Nanobody design against a plasmid stabilization protein

The chemical problem at this site was to cover exposed hydrocarbon without stranding the charges around it. The target, a plasmid stabilization protein from unclassified Chloroflexota, offered strands lined with valine and leucine, bordered by glutamates and arginines. All structures and outcomes here were computed, and none came from an experiment.

Target sequence: MARAIRYHEQFRQDLDERVRWLARDRSPEQSESLQRELRAFIKRVTAFPGLGEEVEKIDTISYRVRLLGEPLPYLVWYSYDEADADGAVSLLMLLHEAQDRARFDPHRFDDE

Starting nanobody: EVQLVESGGGLVQAGGSLRLSCVASGITSRPSNVAWYRQPPGNERDWVATILGDQTSYADSVKGRFTVSRDNAKNTLYLQMNSLEPEDTATYYCWDWRRQIWGQGTLVTVSS

Backbone model:
Amino acid sequence: MARAIRYHEQFRQDLDERVRWLARDRSPEQSESLQRELRAFIKRVTAFPGLGEEVEKIDTISYRVRLLGEPLPYLVWYSYDEADADGAVSLLMLLHEAQDRARFDPHRFDDE
Amino acid sequence: EVQLVESGGGLVQAGGSLRLSCVASGITSRPSNVAWYRQPPGNERDWVATILGDQTSYADSVKGRFTVSRDNAKNTLYLQMNSLEPEDTATYYCWDWRRQIWGQGTLVTVSS
Repeated sequence: MARAIRYHEQFRQDLDERVRWLARDRSPEQSESLQRELRAFIKRVTAFPGLGEEVEKIDTISYRVRLLGEPLPYLVWYSYDEADADGAVSLLMLLHEAQDRARFDPHRFDDE
Repeated sequence: EVQLVESGGGLVQAGGSLRLSCVASGITSRPSNVAWYRQPPGNERDWVATILGDQTSYADSVKGRFTVSRDNAKNTLYLQMNSLEPEDTATYYCWDWRRQIWGQGTLVTVSS
């Protein structure tokens, strides 16, 4: 019973920026590896949304974070409604470990 | 009212080891997930390592020398630093993912 996936606009922007940066400043292979690891994460999290670590919970909505596979220093922040077994998993942000931690605020997404 | 308290810093010769601890002070909480940062004298704060649930990640500059860990019996998060180099001299901070707060820092000085 895999859940549907939803992409927040911030996540799409994060991914696009990182894919472009890797292709420009590293190699196309590193950019492809990120995208491959993200697809693997999506498959797992839609089957098991409790996969990541809960960093906040607002009502029944669990906000979680998970590192993408080794050796990539990227975090995916996502949410799902624990009370709705058929609800979508929402991808919220893609972060590099070195990025400013101020971007990591669950209340940015209360309106979603 | 809740503070993170780092400890274990000090003066050590190159090649030596130190273990830093991160404990939440206050009545009700302990950090379960931590990112470690360091700020060398006169420089910006740099990411060092992350422990997030069952996952860990490390900056390239410390990989193989530093280890993050959790001691559930003591409710304490550790940064084990081995094979220390003068370039590791910095104030080390922990950052709590759940509360999004910084500790006060603990100074590590590595002499040549």

Numbering runs sequentially along each chain rather than by an antibody scheme. Swaps always refer to the nanobody, and each step was compared with the parent, the best design up to then. At the start, the nanobody's CDR2 lay along the target's Val65 to Leu67, its CDR3 reached the target's Arg101 and Phe104, and its Thr50 and Ser57 hydrogen-bonded to the target's Glu97.

The first step combined P31L and N33L in CDR1 with L52V and D54N in CDR2. Pro31 had no steady contact, Asn33 grazed the target's Glu53, Leu52 rested on its Glu53 and Val65, and Asp54 formed a salt bridge with its Arg66. Computed binding went up, and this variant became the parent. Leu33 now lay against the target's Val65 and Trp77 and Val52 against its Leu67, while Leu31 and Asn54 made no lasting contact. The nanobody's Arg30 also paired with target Glu53, and its Arg98 reached the backbone of target Val55. Better hydrophobic cover may have outweighed the lost Arg66 bridge, though no swap was tested alone.

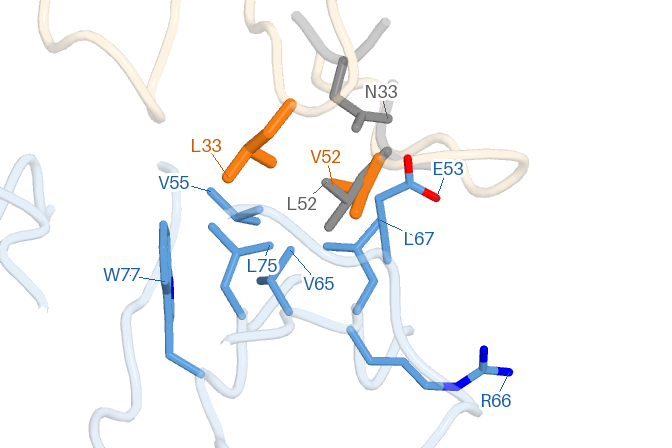
L52V and N33L near target Glu53, Val65, Leu67 and Trp77, with old side chains gray, new ones orange and target residues blue. In every panel, a dashed line is a polar contact in that particular model; the text counts only contacts that most of the models share.

Next came L33Y, G53Q and W97R. Leu33 had covered the target's Val65 and Trp77, Gly53 had brushed its Glu53, and Trp97 in CDR3 had sat on its Leu75, Leu95 and Arg101. Computed binding went down sharply, with no reliable pose. Arginine at 97 would put a charge against two leucines and another arginine, a plausible cause among the three.

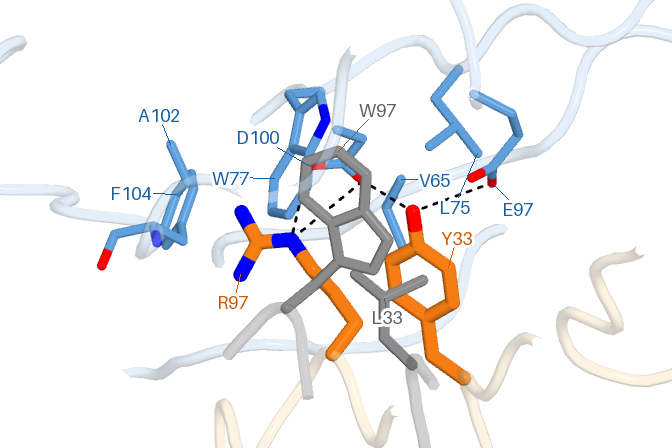
W97R and L33Y with target Val65, Leu75, Trp77 and Phe104.

Step three made G53R, Q55E and R98A. Gly53 lay just within reach of target Glu53, and Gln55 leaned on target Arg66 and Leu67, hydrogen-bonding to the latter's backbone. Arg98 held the backbone of target Val55 and paired with target Glu56. The result was a steep drop in computed binding. The complex could not be placed with confidence, but alanine could not have kept the salt bridge, and glutamate lacks glutamine's side-chain hydrogen-bond donor.

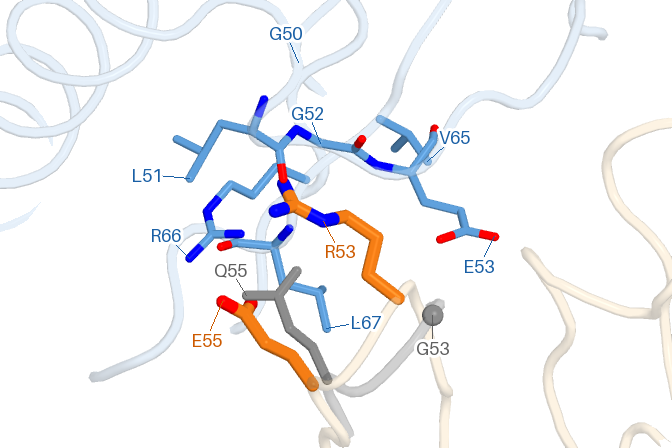
Q55E and G53R, overlaid on the parent's pose, near target Glu53, Arg66 and Leu67.

L33Y was then paired with R98N, replacing the leucine on the target's Val65 and Trp77 and the arginine on its Val55 and Glu56. Computed binding fell a long way, leaving the pose uncertain. Tyrosine may have been too bulky for the leucine's place, and asparagine is both shorter than arginine and uncharged.

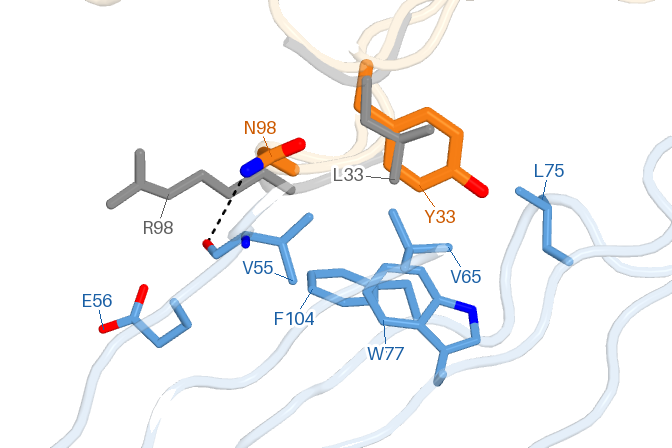
L33Y and R98N beside target Val55, Glu56, Val65 and Trp77.

The fifth step introduced two aromatic rings, S57Y and R98F. Ser57 had touched the target's Leu67 and hydrogen-bonded to its Glu97, while Arg98 had bridged to its Glu56. Computed binding went far down, and no dependable pose emerged. Every variant lacking Arg98 had fared badly, which suggested that its charge and reach mattered, although other swaps always came along.

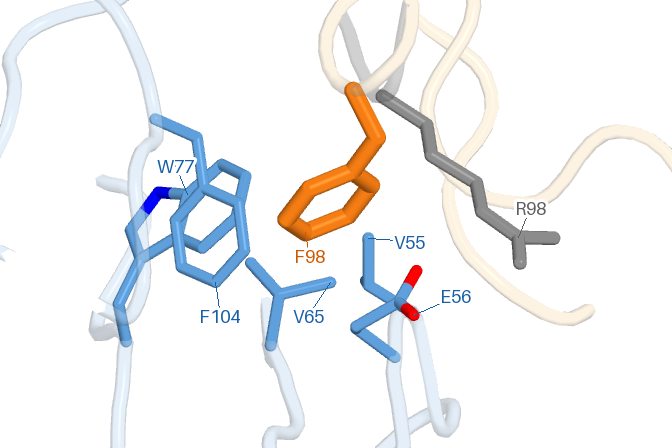
R98F, superposed on the parent's pose, by target Val55 and Glu56.

S32L and V52L followed, at a CDR1 serine resting on the target's Glu53 and a CDR2 valine resting on its Leu67. Computed binding went down. Leu32 touched target Glu53 and Val55, and Leu52 spread over target Glu53 and Val65 to Leu67. However, the nanobody's Arg30 lost its salt bridge, and its Leu33 shifted from target Val65 and Trp77 to Leu75. The added contact apparently did not repay what was displaced.

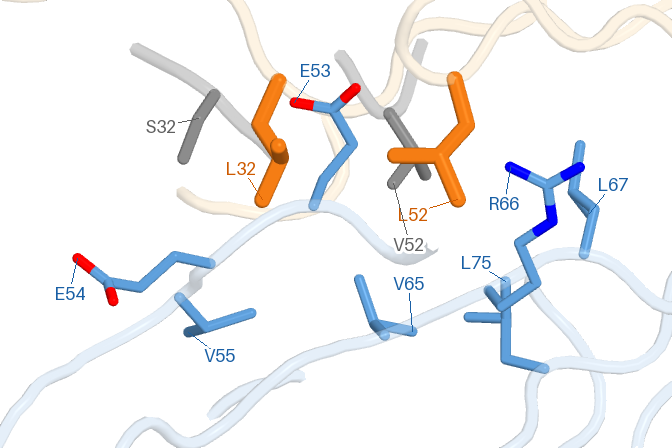
V52L and S32L among target Glu53, Val55, Val65 and Leu67.

In step seven, R30H replaced the arginine paired with target Glu53, and V52R replaced the valine on target Leu67. Computed binding dropped heavily, without a trustworthy pose. Histidine is mostly neutral and would probably forfeit the bridge, while arginine at 52 would bring a charge onto a largely hydrophobic strand, close to the target's Arg66.

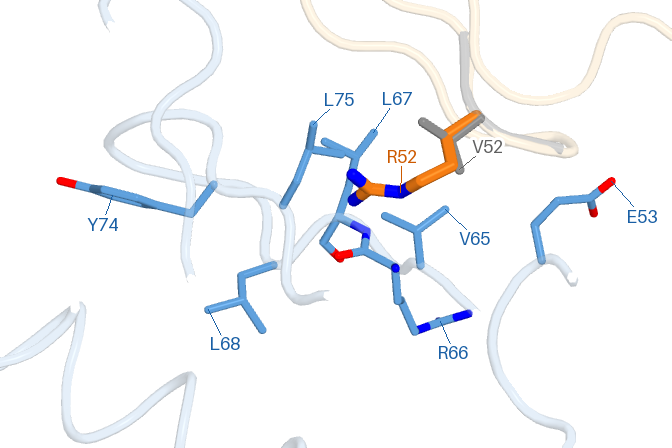
V52R, laid onto the parent's pose, facing target Val65, Arg66 and Leu67.

Step eight brought S32Y, Q55V, T56L and Q100S together. Ser32 had contacted the target's Glu53, Gln55 its Arg66 and Leu67, and Gln100 its Arg103, while Thr56 skimmed its Leu67. Computed binding went down by a wide margin, and the pose was unresolved. Valine could not have made Gln55's side-chain hydrogen bond, but the four swaps could not be separated.

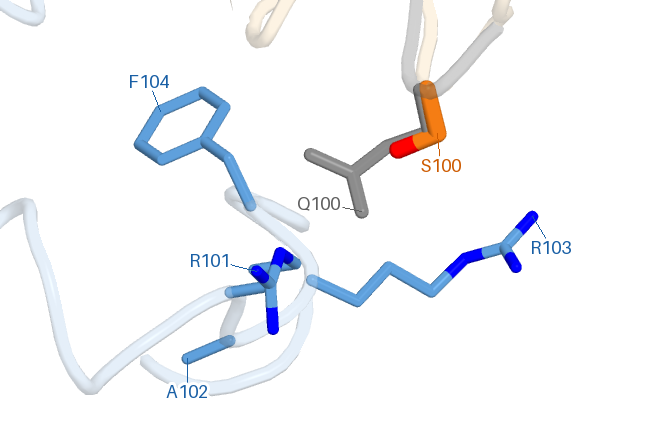
Q100S, overlaid on the parent's pose, near target Arg101, Arg103 and Phe104.

V52L returned alongside S57N. Both old residues touched the target's Leu67, and Ser57 also hydrogen-bonded to its Glu97. Computed binding stayed about level, and the parent was retained. Asn57 kept the Glu97 bond and added one to the backbone of target Leu72. Leu52 again covered more of the strand, and again the nanobody's Leu33 left target Val65 and Trp77. Gains and losses seemed to cancel, with the two leucines perhaps competing for space.

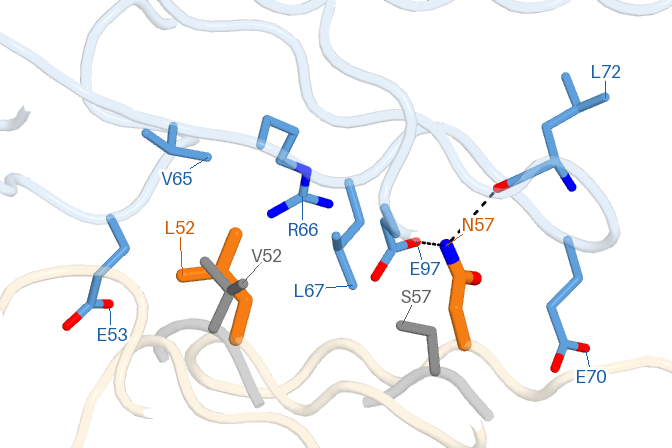
S57N and V52L with target Val65, Leu67, Leu72 and Glu97.

The tenth step was S32P, G53R, T56V and S57R. Ser32 and, faintly, Gly53 had touched target Glu53, Thr56 had grazed target Leu67, and Ser57 had bonded to target Glu97. A large fall in computed binding followed, with no credible pose. Both arginines were put near glutamates, but they replaced very small residues and may have lacked room.

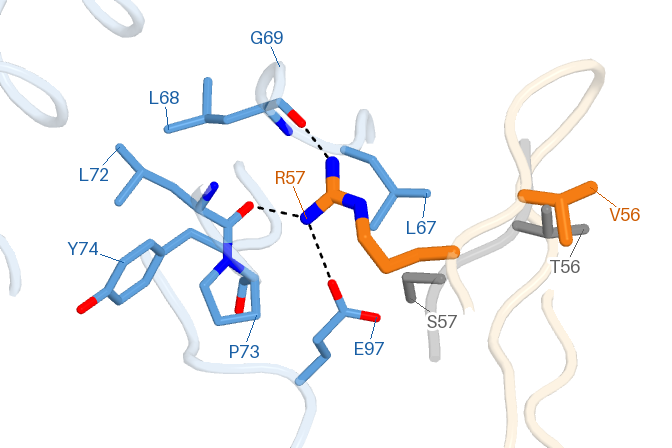
S57R and T56V near target Leu67, Leu72 and Glu97.

S32G and G53R then changed two residues beside the target's Glu53, the serine resting on it and the glycine only just reaching it. Computed binding went down steeply, and the docking was again uncertain. G53R was common to several large losses, hinting that this turn of CDR2 needed glycine's small size or backbone freedom.

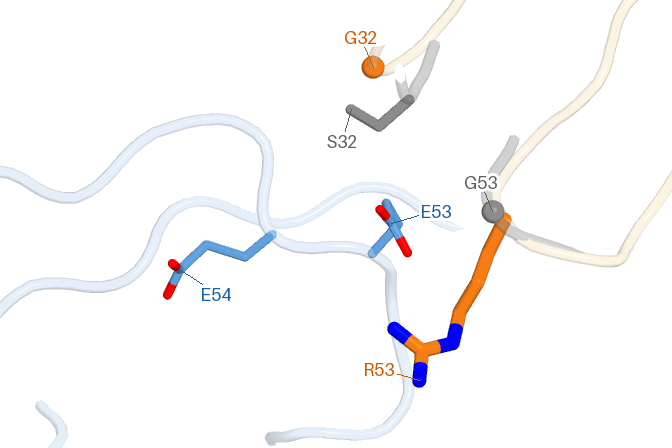
G53R and S32G, superposed on the parent's pose, beside target Glu53 and Glu54.

Step twelve comprised S32R, V52L, T56E and Q100R. Ser32 had lain on the target's Glu53, Val52 and more lightly Thr56 on its Leu67, and Gln100 on its Arg103. Computed binding declined. Arg32 formed a salt bridge with target Glu53, but the nanobody's Arg30 lost its own, so one pairing simply replaced another. Leu52 spread as before, and Glu56 and Arg100 made only glancing contacts. Two charges without firm partners may have been the cost.

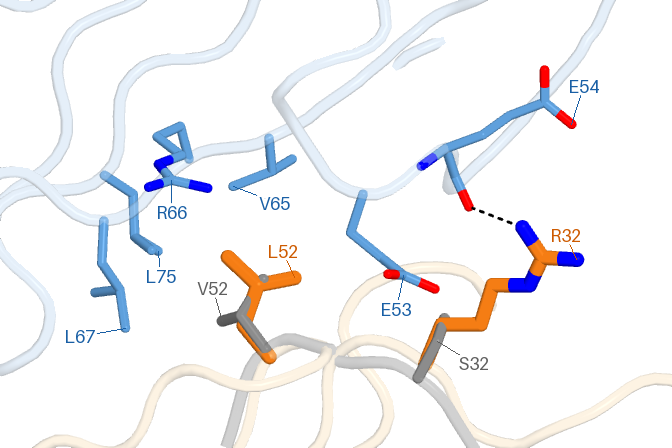
V52L and S32R by target Glu53, Val65 and Leu67.

R30Q and L33R came next, removing the arginine paired with target Glu53 and the leucine over target Val65 and Trp77. Computed binding went down severely, and no pose could be trusted. The positive charge had in effect moved from an acidic partner to a hydrophobic patch, where burying it was probably costly.

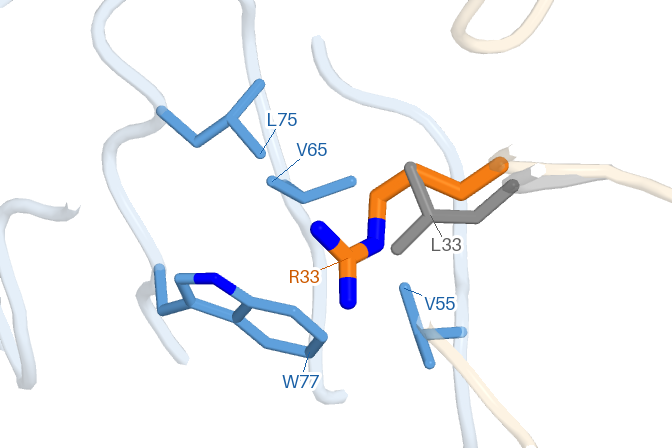
L33R among target Val55, Val65, Leu75 and Trp77.

Step fourteen made S29G and V34M in CDR1 and W95Y in CDR3, none of whose old residues touched the target steadily in the parent. Computed binding rose, and all three swaps were carried forward. Tyr95 settled against the target's Arg101, while Gly29 and Met34 stayed out of contact. The nanobody's Leu33 traded target Trp77 for Phe104, and its Val52 gained target Val65. The smaller ring may have fitted the arginine better, though indirect effects on CDR1 were also possible.

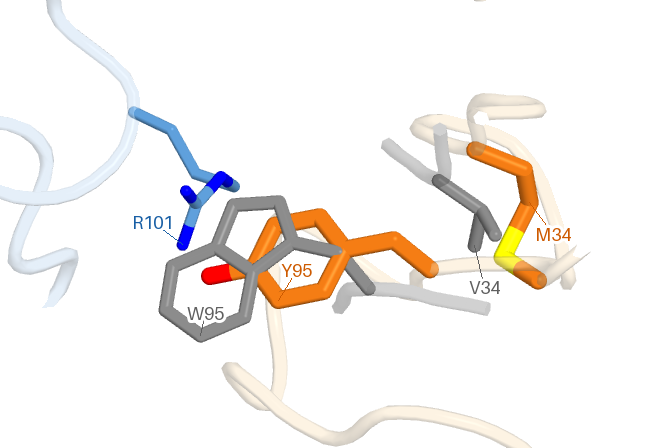
W95Y and V34M, shown with target Arg101.

On this parent, L33I, G53R and Y95T were tried. Leu33 had covered the target's Val65 and Phe104, Gly53 had brushed its Glu53, and Tyr95 had lain against its Arg101. Computed binding went down a great deal. Ile33 kept the leucine's partners and added target Val55, and Thr95 hydrogen-bonded to target Arg101. Arg53 paired with target Glu53 and bonded to nearby backbone, but sat close to target Arg64, and the nanobody's Ser32 lost a hydrogen bond to Glu53. Repulsion or loop strain may have contributed, since the contacts otherwise looked favorable.

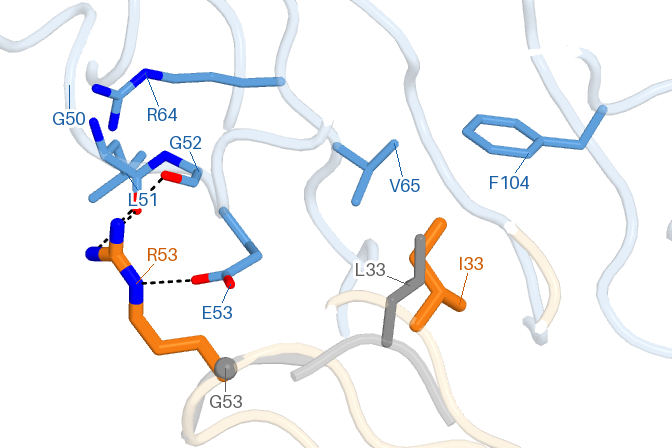
G53R and L33I near target Glu53, Arg64, Val65 and Phe104.

R30F and L33P altered the arginine bridging to target Glu53 and the leucine on target Val65 and Phe104. Computed binding went down. Phe30 only skimmed target Glu54, while Pro33 lay on target Val65, Leu75 and Trp77. The nanobody's Arg70 took up a salt bridge with Glu53, but its Ser32 lost contact there. Proline still covered the patch, so a weaker CDR1 hold on the acidic edge was one possible explanation.

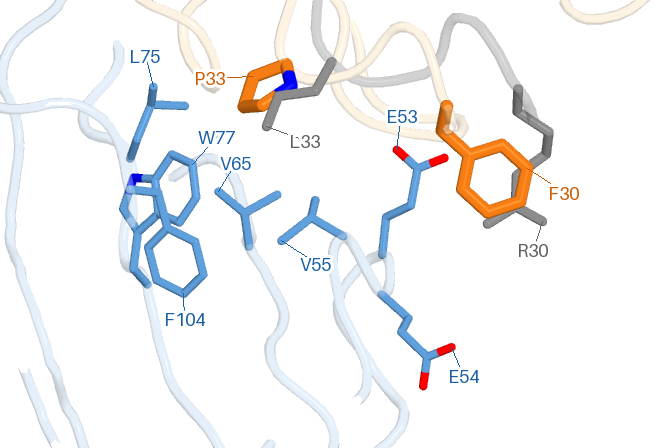
L33P and R30F with target Glu53, Glu54, Val65 and Trp77.

Step seventeen joined S32R with Y58R. Ser32 had hydrogen-bonded to the target's Glu53, and Tyr58 in CDR2 had only grazed its Glu70. Computed binding went up substantially, and both swaps were kept. Arg32 paired with target Glu53, bonded to the backbone of target Glu54 and lay on target Val55. Arg58 gripped target Glu70 through a salt bridge and a backbone hydrogen bond, and the nanobody's Lys63 joined it there. Matching two separate acids probably helped, but S32R had also appeared in the weaker twelfth variant, so neither swap could be credited alone.

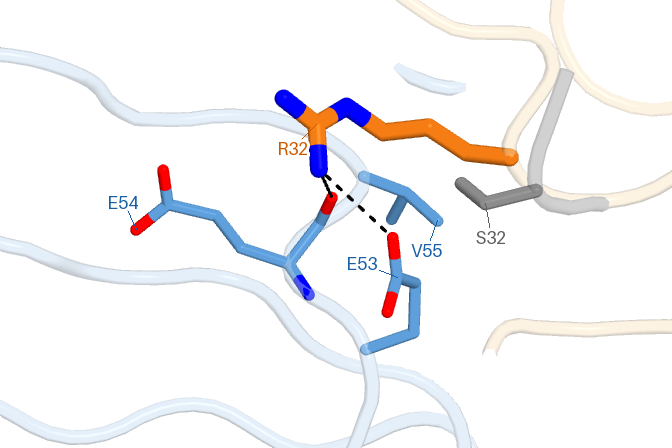
S32R beside target Glu53, Glu54 and Val55.

That variant was the best overall, with a confidently modelled interface and computed binding far above the start. It carried S29G, P31L, S32R, N33L, V34M, L52V, D54N, Y58R and W95Y.

Final nanobody: EVQLVESGGGLVQAGGSLRLSCVASGITGRLRLMAWYRQPPGNERDWVATIVGNQTSRADSVKGRFTVSRDNAKNTLYLQMNSLEPEDTATYYCYDWRRQIWGQGTLVTVSS

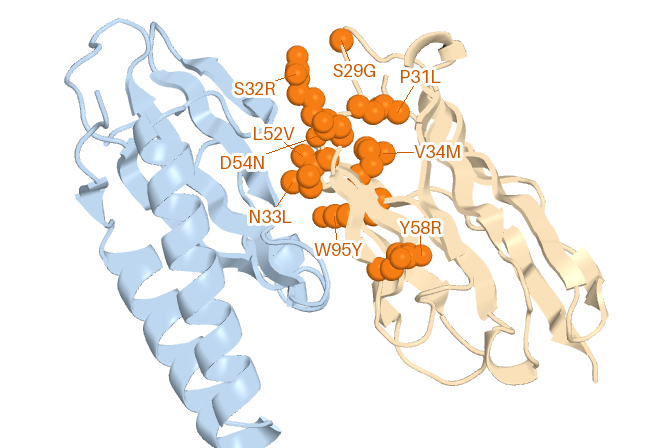
The whole final complex, with the target pale blue, the nanobody pale orange and side chains that differ from the start as orange spheres.

The predictions favored a hydrophobic center with well-placed charges at its rim. In the center, the nanobody's Leu33, Val52 and Trp97 covered the target's Val65, Leu67, Leu75, Leu95 and Phe104, and its Tyr95 lay against target Arg101. At the rim, arginines at nanobody positions 32, 58 and 98 met target Glu53, Glu70 and Glu56, respectively. Small polar residues at nanobody positions 50 and 57 served target Glu97, and its Gln55 held the backbone of target Leu67. Although swaps were always tested in groups, the predictions argued against arginine at nanobody positions 33, 52 or 97, tyrosine at 33, large residues at 57, and replacing its Gly53, Gln55, Arg30 or Arg98.